The target was ureidoglycolate lyase from Alphaproteobacteria, an enzyme of purine breakdown. The binding site lay across several strands and their adjoining loops, and included the start of the chain.

Target sequence: MKRLKIEPIEAEAFAPFGQLLPRLPPGAGRQELIEELQNDRASARPRLSIATTEPKALPLTAVKMERHVHSSQAFAPLDCAGYLVMVAPHGENGGPELEKIRAFHVPGDTGINYKAATWHHPLTPLERIGRFAILTFVDGTSGDEEWADLPEPVLIEE

Starting sequence of the 75-residue minibinder: RPRRSSSTPAGRAYDERIVASLREILSEGDADRQIRIGEQILEAVAEYGSEDLIRRLEQILAEFKARVAARKARQ

Here is the predicted structure of the unmutated complex.
């Protein structure tokens, strides 16, 4: 069984997987994602939705990961204490690379944007119910969503 | 999603890794934490694992819980 200690998220460590959406101080302007949002299918349209998600507790056992092959996916917390982000680069078979999995704690005032095709764990608020605005791109089919079994369970710990 | 087959070499190798992971967790640590993690593994496998794998994990976890109960009864 692979064991991961959850670590504070940092932009450099997350950069292979996407971008952080930090809380900007007043007067700092805005962060633009024009170049970072990906919609690789002509048939797909923007989907903005609001999710209310039950929390999970650590330690947490993960057995699978998912990805959106043709779309970026942005999460902006509306009300959240913090959340788990688990990500992996592509391995030799195209699935998640077990030896390079990272597990991050994201503060409740910080969003993320996953690059298209990034292997990740489903949205997982910690401590209490999380509420998120989610922006992605959909075409009414299931063709963008993939998931893969992990080669062995991953235990994510404090 | 379809249940994973355990009849191929890859399917058998996967099953053995899951069993080994459960035995590793149960080999050391706090009993309540070990049972919690063991139940998480079983729940996850129950969604897609072969019936044989599920039965093996159920047996291993049940035997562990029985040992914990016997130890507590002697205290």
């Amino acid at each position: 069984m692979k064991r991961l200690k959850i670590e504070p998220i940092e932009a450099e460590a997350f950069a292979p997987f996407g971008q952080l959406l930090p809380r900007l101080p007043p007067g700092a302007g805005r962060q633009e994602l024009i170049e970072e949002l990906q919609n690789d299918r002509a048939s797909a349209r923007p989907r903005l939705s609001i999710a209310t998600t039950e929390p999970k507790a650590l330690p947490l056992t993960a057995v699978k990961m998912e990805r959106h092959v043709h779309s970026s996916q942005a999460f902006a917390p509306l009300d959240c204490a913090g959340y788990l982000v688990m990500v992996a680069p592509h391995g030799e078979n195209g699935g998640p690379e077990l030896e390079k999995i990272r597990a991050f704690h994201v503060p409740g005032d910080t969003g993320i944007n996953y690059k298209a095709a990034t292997w990740h764990h489903p949205l997982t608020p910690l401590e209490r119910i999380g509420r998120f605005a989610i922006l992605t791109f959909v075409d009414g089919t299931s063709g963008d969503e993939e998931w893969a079994d992990l080669p062995e369970p991953v235990l994510i710990e404090e | 999603r379809p249940r994973r087959s355990s009849s191929t070499p890859a399917g058998r190798a996967y099953d053995e890794r899951i069993v080994a992971s459960l035995r590793e967790i149960l080999s050391e640590g706090d009993a309540d934490r070990q049972i919690r993690i063991g139940e998480q593994i079983l729940e996850a496998v129950a969604e897609y694992g072969s019936e044989d794998l599920i039965r093996r994990l159920e047996q291993i976890l049940a035997e562990f819980k029985a040992r914990v109960a016997a130890r507590k009864a002697r205290q």

All structures and all gains or losses in binding came from computation, not experiment.

Initially, the binder's first helix lay against target Met1, Pro151 and Pro153, while its second ran along target Pro59, Thr61 and Val63. Salt bridges linked the binder to target Lys64, Asp149 and Glu157. Each round mutated the best binder so far, called the baseline.

Round 1 introduced Ile41Phe in the second helix, where isoleucine had touched target Met1. The variant scored above the starting design and became the baseline. Phe41 rested against target Thr61 and Pro153, suggesting that the larger ring spanned these two segments of the site better. Binder Glu24 and Glu28 also gained salt bridges to target Arg3.

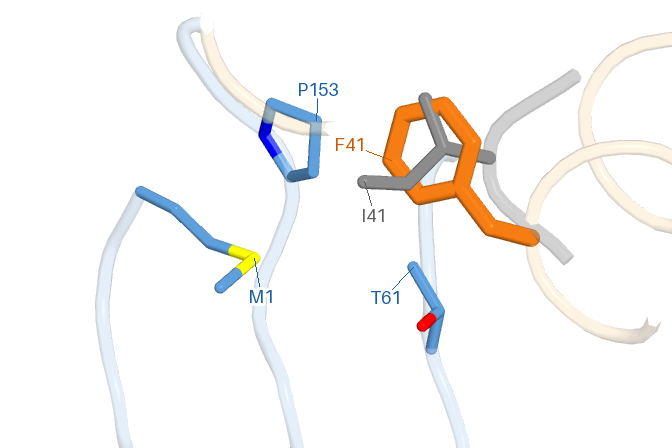
Ile41Phe is shown with the old side chain in gray, the new one in orange, and target Met1, Thr61 and Pro153 in blue. The close-ups each come from a single predicted structure, whose polar contacts are dashed; some don't hold up in repeat predictions, and the text doesn't count them.

Round 2 made Gln40Ser/Ala46Ser in the same helix. Gln40 had contacted target Leu60 and hydrogen-bonded to Thr61, whereas Ala46 had no stable partner. The pair scored above the baseline and was carried forward. Ser40 retained the Leu60 contact and a Thr61 hydrogen bond, Ser46 remained unengaged, and binder Tyr14 and Ile18 reached target Val63. A shorter residue at 40 may have let the helices settle closer, although neither mutation was tested alone.

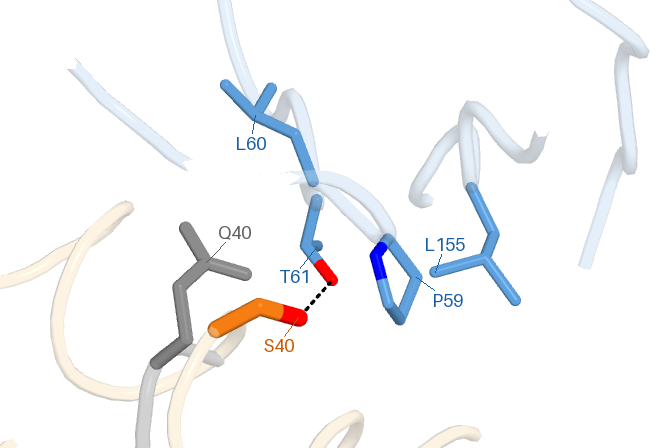
Gln40Ser is shown with target Pro59, Leu60, Thr61 and Leu155.

In round 3, Ser40Leu/Phe41Arg replaced both the serine bonded to target Thr61 and the ring lying against target Met1, Thr61 and Pro153. This design scored far below the baseline, and its position on the target was uncertain. Losing the hydroxyl, placing a charge on a largely nonpolar patch, or both could have been responsible.

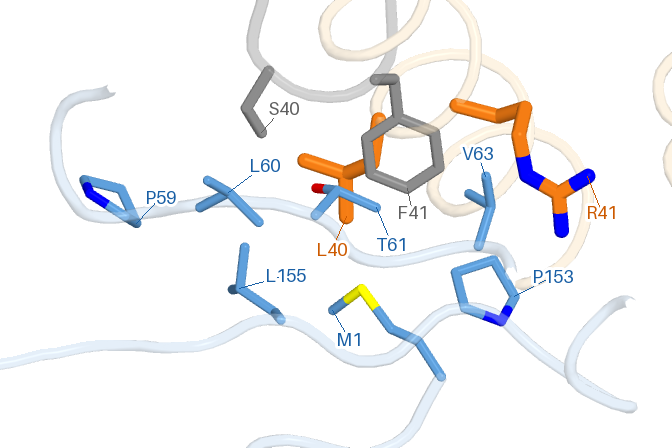
Ser40Leu/Phe41Arg is shown with target Met1, Pro59, Leu60, Thr61, Val63, Pro153 and Leu155.

Round 4 tested Tyr14Ile/Ile25Trp in the first helix. Tyr14 had touched target Asp149 and hydrogen-bonded to the backbone of Val63, and Ile25 had touched target Met1. The result was about level with the baseline, which was retained. Ile14 still met Asp149 and Trp25 met Met1, but binder Ser21 lost its Met1 contact, so the extra bulk brought no evident gain.

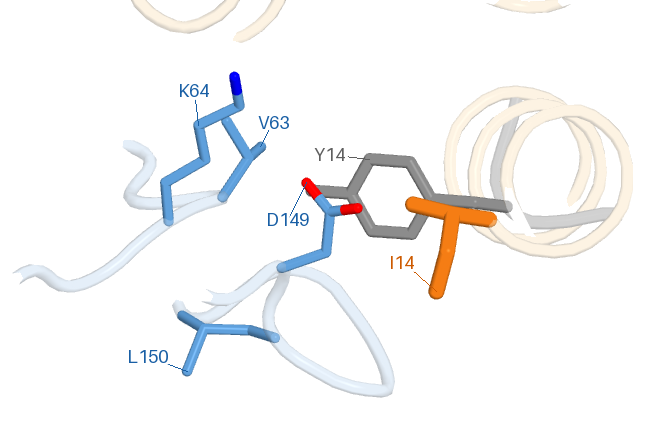
Tyr14Ile is shown with target Val63, Lys64, Asp149 and Leu150.

Arg33Phe, in round 5, removed a second-helix arginine that formed a salt bridge with target Glu157 while sitting near the like charge of target Arg3. It scored far below the baseline. The binder adopted a different pose, with Phe33 against target Ala76 and Pro77. The salt bridge had probably helped to orient the binder despite the nearby repulsion.

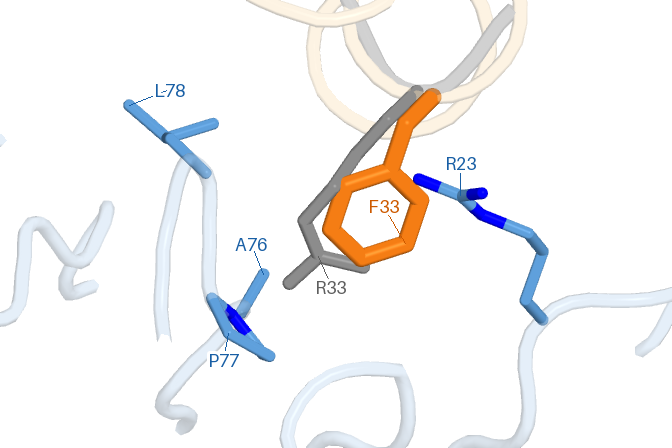
Arg33Phe is shown with target Arg23, Ala76, Pro77 and Leu78, with the old binder superimposed on the new pose.

Round 6 combined Ser21Asn/Glu43Lys. Ser21, in the first helix, had nestled against target Met1 and Pro153, and Glu43, in the second, had only grazed target Lys56. The combination scored far below the baseline and could not be placed reliably. Asparagine may have crowded a tight space, or the new lysine may have repelled Lys56.

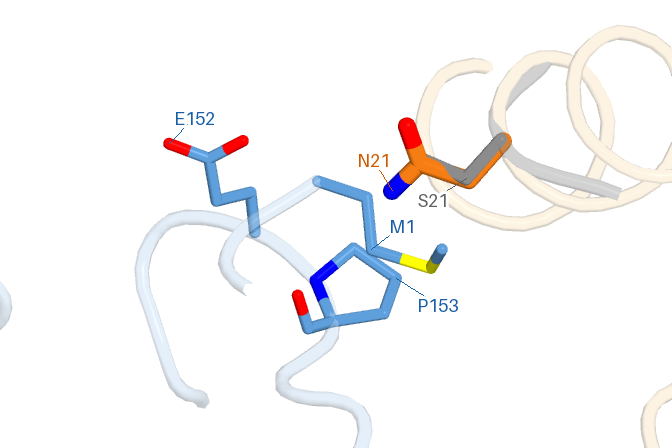
Ser21Asn is superimposed on the earlier pose, beside target Met1, Glu152 and Pro153.

Round 7 made Arg17Tyr/Tyr48Arg. First-helix Arg17 had hydrogen-bonded to the backbone of target Pro151, and loop residue Tyr48 had leaned on target Lys64 and Trp147. Scoring far below the baseline, the variant yielded no dependable model of the complex. An arginine beside Lys64 could have been unfavorable, but the two effects could not be separated.

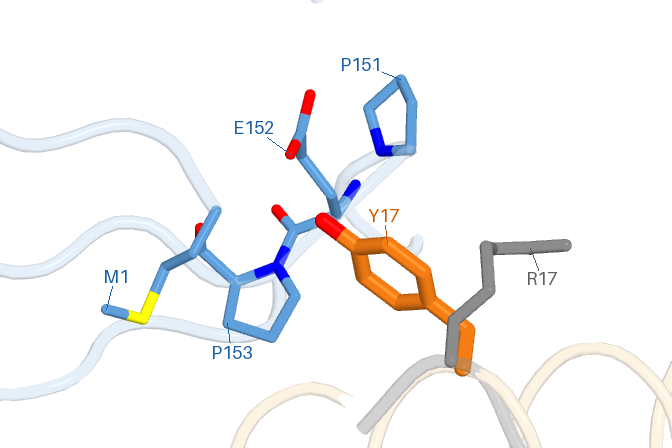
Arg17Tyr is superimposed on the earlier pose, beside target Met1, Pro151, Glu152 and Pro153.

In round 8, Arg33Ala/Tyr48His changed the arginine paired with target Glu157 and the tyrosine against target Lys64 and Trp147. The design scored below the baseline. Ala33 made no lasting contact, His48 kept only Lys64, and the binder shifted, detaching its Tyr14 and Ile18 from target Val63. This again suggested an orienting role for Arg33, though the smaller ring at 48 may have contributed.

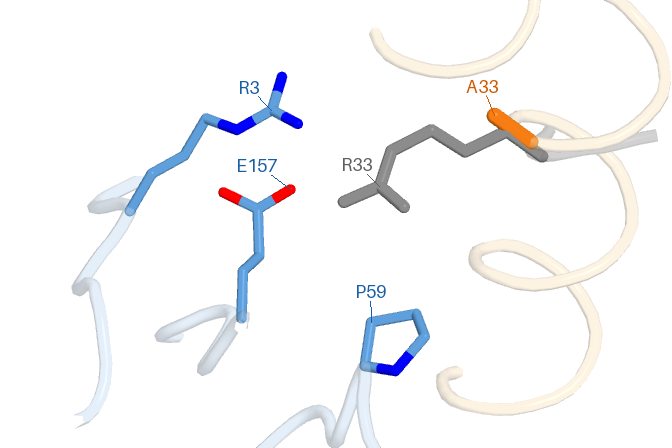
Arg33Ala is shown with target Arg3, Pro59 and Glu157.

Round 9 tested Ile18Met alone, at a first-helix position that touched target Val63. Methionine scored below isoleucine. It contacted target Pro153 instead, while binder Tyr14, Ser21 and Ser40 lost contacts with target Val63, Met1 and Leu60, respectively. The branched, less flexible isoleucine apparently seated the helix better.

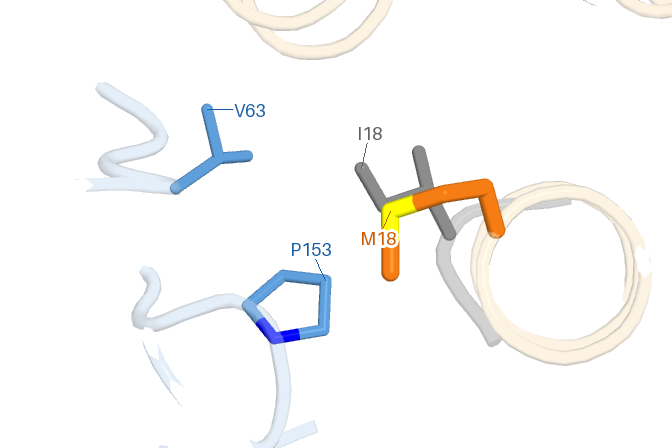
Ile18Met is shown with target Val63 and Pro153.

Ser40Glu/Glu43Leu followed in round 10, replacing the serine at target Leu60 and Thr61 and the glutamate just within reach of target Lys56. This pair scored below the baseline. Glu40 hydrogen-bonded to both the side chain and backbone of Thr61, and Leu43 found no stable partner. The binder shifted and its first helix lost target Val63, which may have outweighed the added bonding.

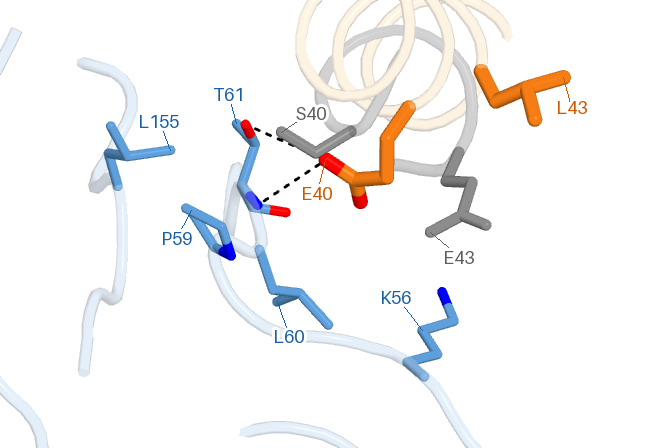
Ser40Glu/Glu43Leu is shown with target Lys56, Pro59, Leu60, Thr61 and Leu155.

Round 11 restored two starting residues through Ser40Gln/Phe41Ile, altering the contacts with target Met1, Leu60, Thr61 and Pro153. The reversion scored below the baseline. Gln40 bonded to Thr61, but Ile41 reached only Met1, and in the shifted pose the first helix again left target Val63. This supported the value of a small residue at 40 beside an aromatic one at 41.

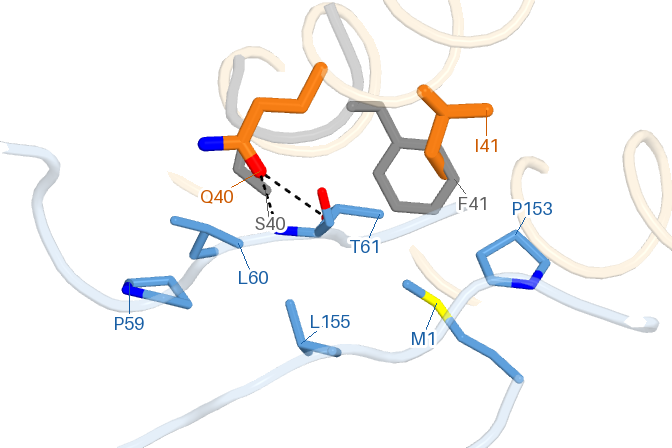
Ser40Gln/Phe41Ile is shown with target Met1, Pro59, Leu60, Thr61, Pro153 and Leu155.

Round 12 changed the same two neighbors of target Thr61 with Ser40Gln/Phe41Leu. Here the variant scored far below the baseline. Gln40 bonded to the backbone of target Pro59, Leu41 touched target Thr61 and Pro153 but not Met1, and the first helix lost target Val63. Since only position 41 differed from round 11, leucine appeared a poorer fit than isoleucine beside Gln40, implying that shape mattered as well as hydrophobicity.

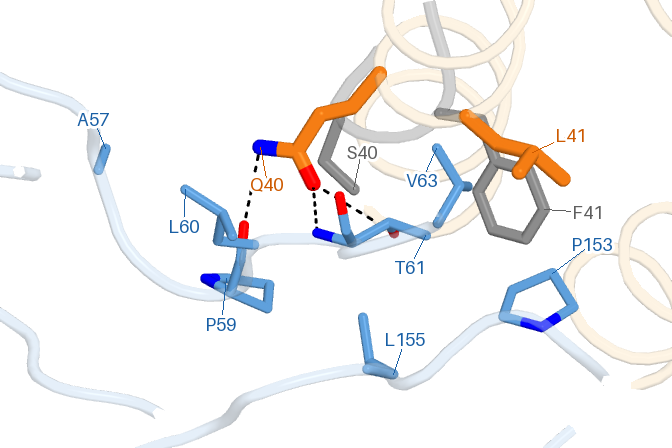
Ser40Gln/Phe41Leu is shown with target Ala57, Pro59, Leu60, Thr61, Val63, Pro153 and Leu155.

In round 13, Arg4Leu/Ile18Val removed a loop arginine's salt bridge to target Asp149 and shortened the side chain against target Val63. The design scored far below the baseline, with no well-defined binding mode. Either the lost charge pair or the reduced nonpolar contact could have accounted for this.

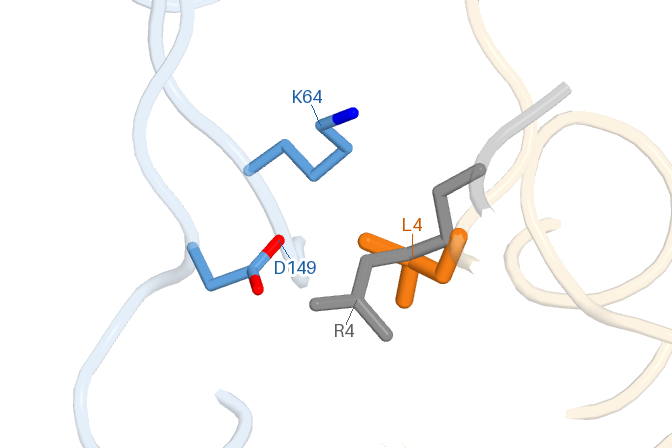
Arg4Leu is shown with target Lys64 and Asp149.

Round 14 introduced Arg17Tyr/Ala44Asn. Arg17 had bonded to the backbone of target Pro151, and second-helix Ala44 had sat against target Thr61 and Val63. The pair scored far below the baseline and left the pose unresolved. Asparagine may have been too large for position 44. Tyr17, shared with round 7, was also suspect but was never tested alone.

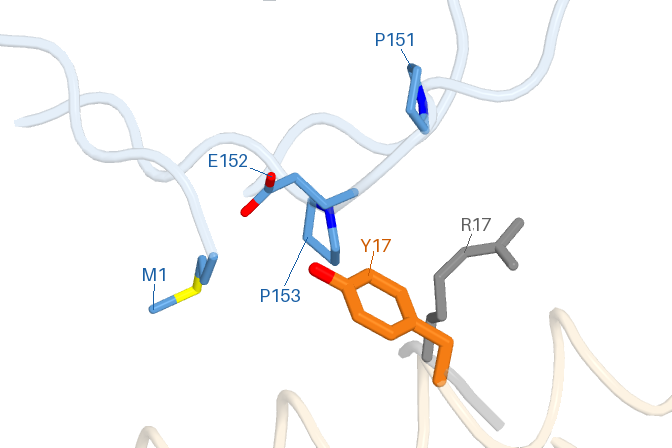
Arg17Tyr is shown with target Met1, Pro151, Glu152 and Pro153.

Round 15 made Tyr14Ile/Ile25Ser, replacing the tyrosine at target Val63 and Asp149 and the isoleucine at target Met1. The variant scored far above the baseline and replaced it. Ile14 kept the Asp149 contact, Ser25 only brushed Met1, and binder Arg17 exchanged its bond to target Pro151 for a salt bridge with Glu152. Comparison with round 4 showed that serine was favored over tryptophan at 25 when Ile14 was present. A small residue there perhaps let the helix adjust, though its own contacts did not explain the gain.

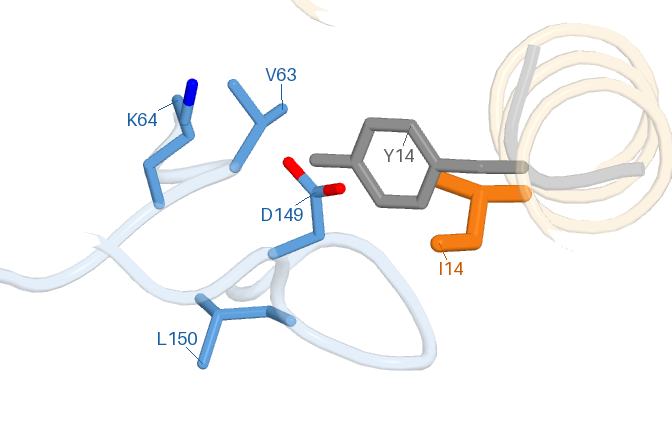
Tyr14Ile is shown with target Val63, Lys64, Asp149 and Leu150.

Glu51Leu, in round 16, altered a third-helix residue with no persistent target contact. It scored about the same as the baseline and was not kept. Leu51 likewise stayed off the interface, which probably explained the indifference, although binder Glu43 gained packing against target Lys56.

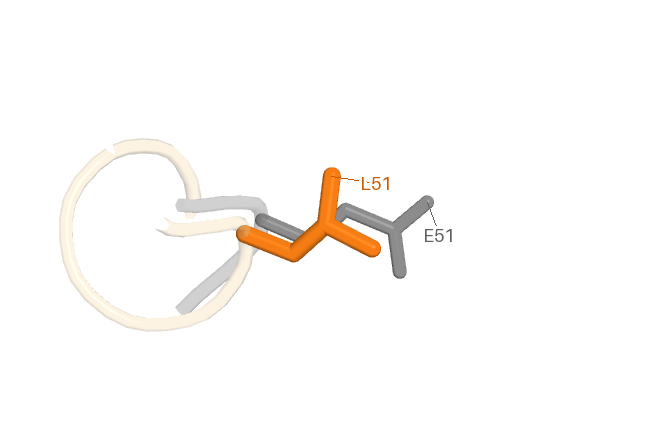
Glu51Leu is shown with no target residue near enough to draw.

Round 17 tested Ile14Tyr/Ile18Met, where Ile14 had touched target Asp149 and Ile18 had spanned target Val63 and Pro153. This design scored far below the baseline. Tyr14 still met Asp149, but Met18 kept only Pro153, and binder Arg17 lost its salt bridge to target Glu152. The loss of Val63 echoed round 9, and the returning tyrosine may have added to the cost.

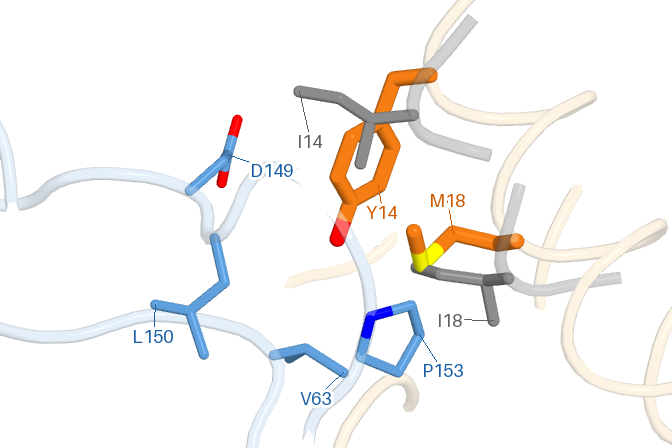
Ile14Tyr/Ile18Met is shown with target Val63, Asp149, Leu150 and Pro153.

The best design overall came from round 15 and carried Tyr14Ile/Ile25Ser/Gln40Ser/Ile41Phe/Ala46Ser. It scored far above the starting binder, and its interface was predicted with confidence.

Final sequence: RPRRSSSTPAGRAIDERIVASLRESLSEGDADRQIRIGESFLEAVSEYGSEDLIRRLEQILAEFKARVAARKARQ

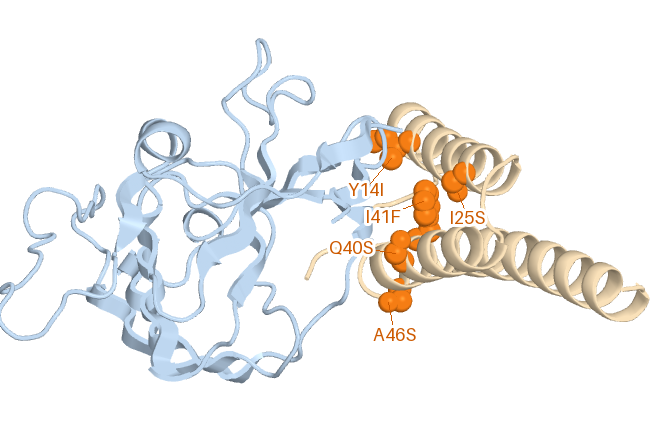
The final complex is shown with the target in pale blue, the binder in pale orange, and side chains that differ from the start as orange spheres.

Overall, the predictions favored a closely fitted, largely nonpolar center. An aromatic residue at binder position 41 covered target Met1, Thr61 and Pro153, while isoleucine at 18 met target Val63 and Pro153. Binder Ile37, never varied, covered target Pro59 and Leu155. Small side chains completed the fit: serine at 21, alanine at 44, and a serine at 40 that hydrogen-bonded to target Thr61. Isoleucine at 14 was favored together with serine at 25.

Around this center, binder Arg4, Arg17, Arg33 and Glu43 paired with target Asp149, Glu152, Glu157 and Lys56, respectively, and binder Tyr48 lay against target Lys64. The clearest substitutions to avoid were methionine at 18 and phenylalanine at 33, each of which weakened predicted binding alone. On the less direct evidence of paired mutations, the predictions also disfavored larger residues at 21, 40 and 44, aliphatic or positively charged replacements for Phe41, and the loss of Tyr48 or the surrounding charges.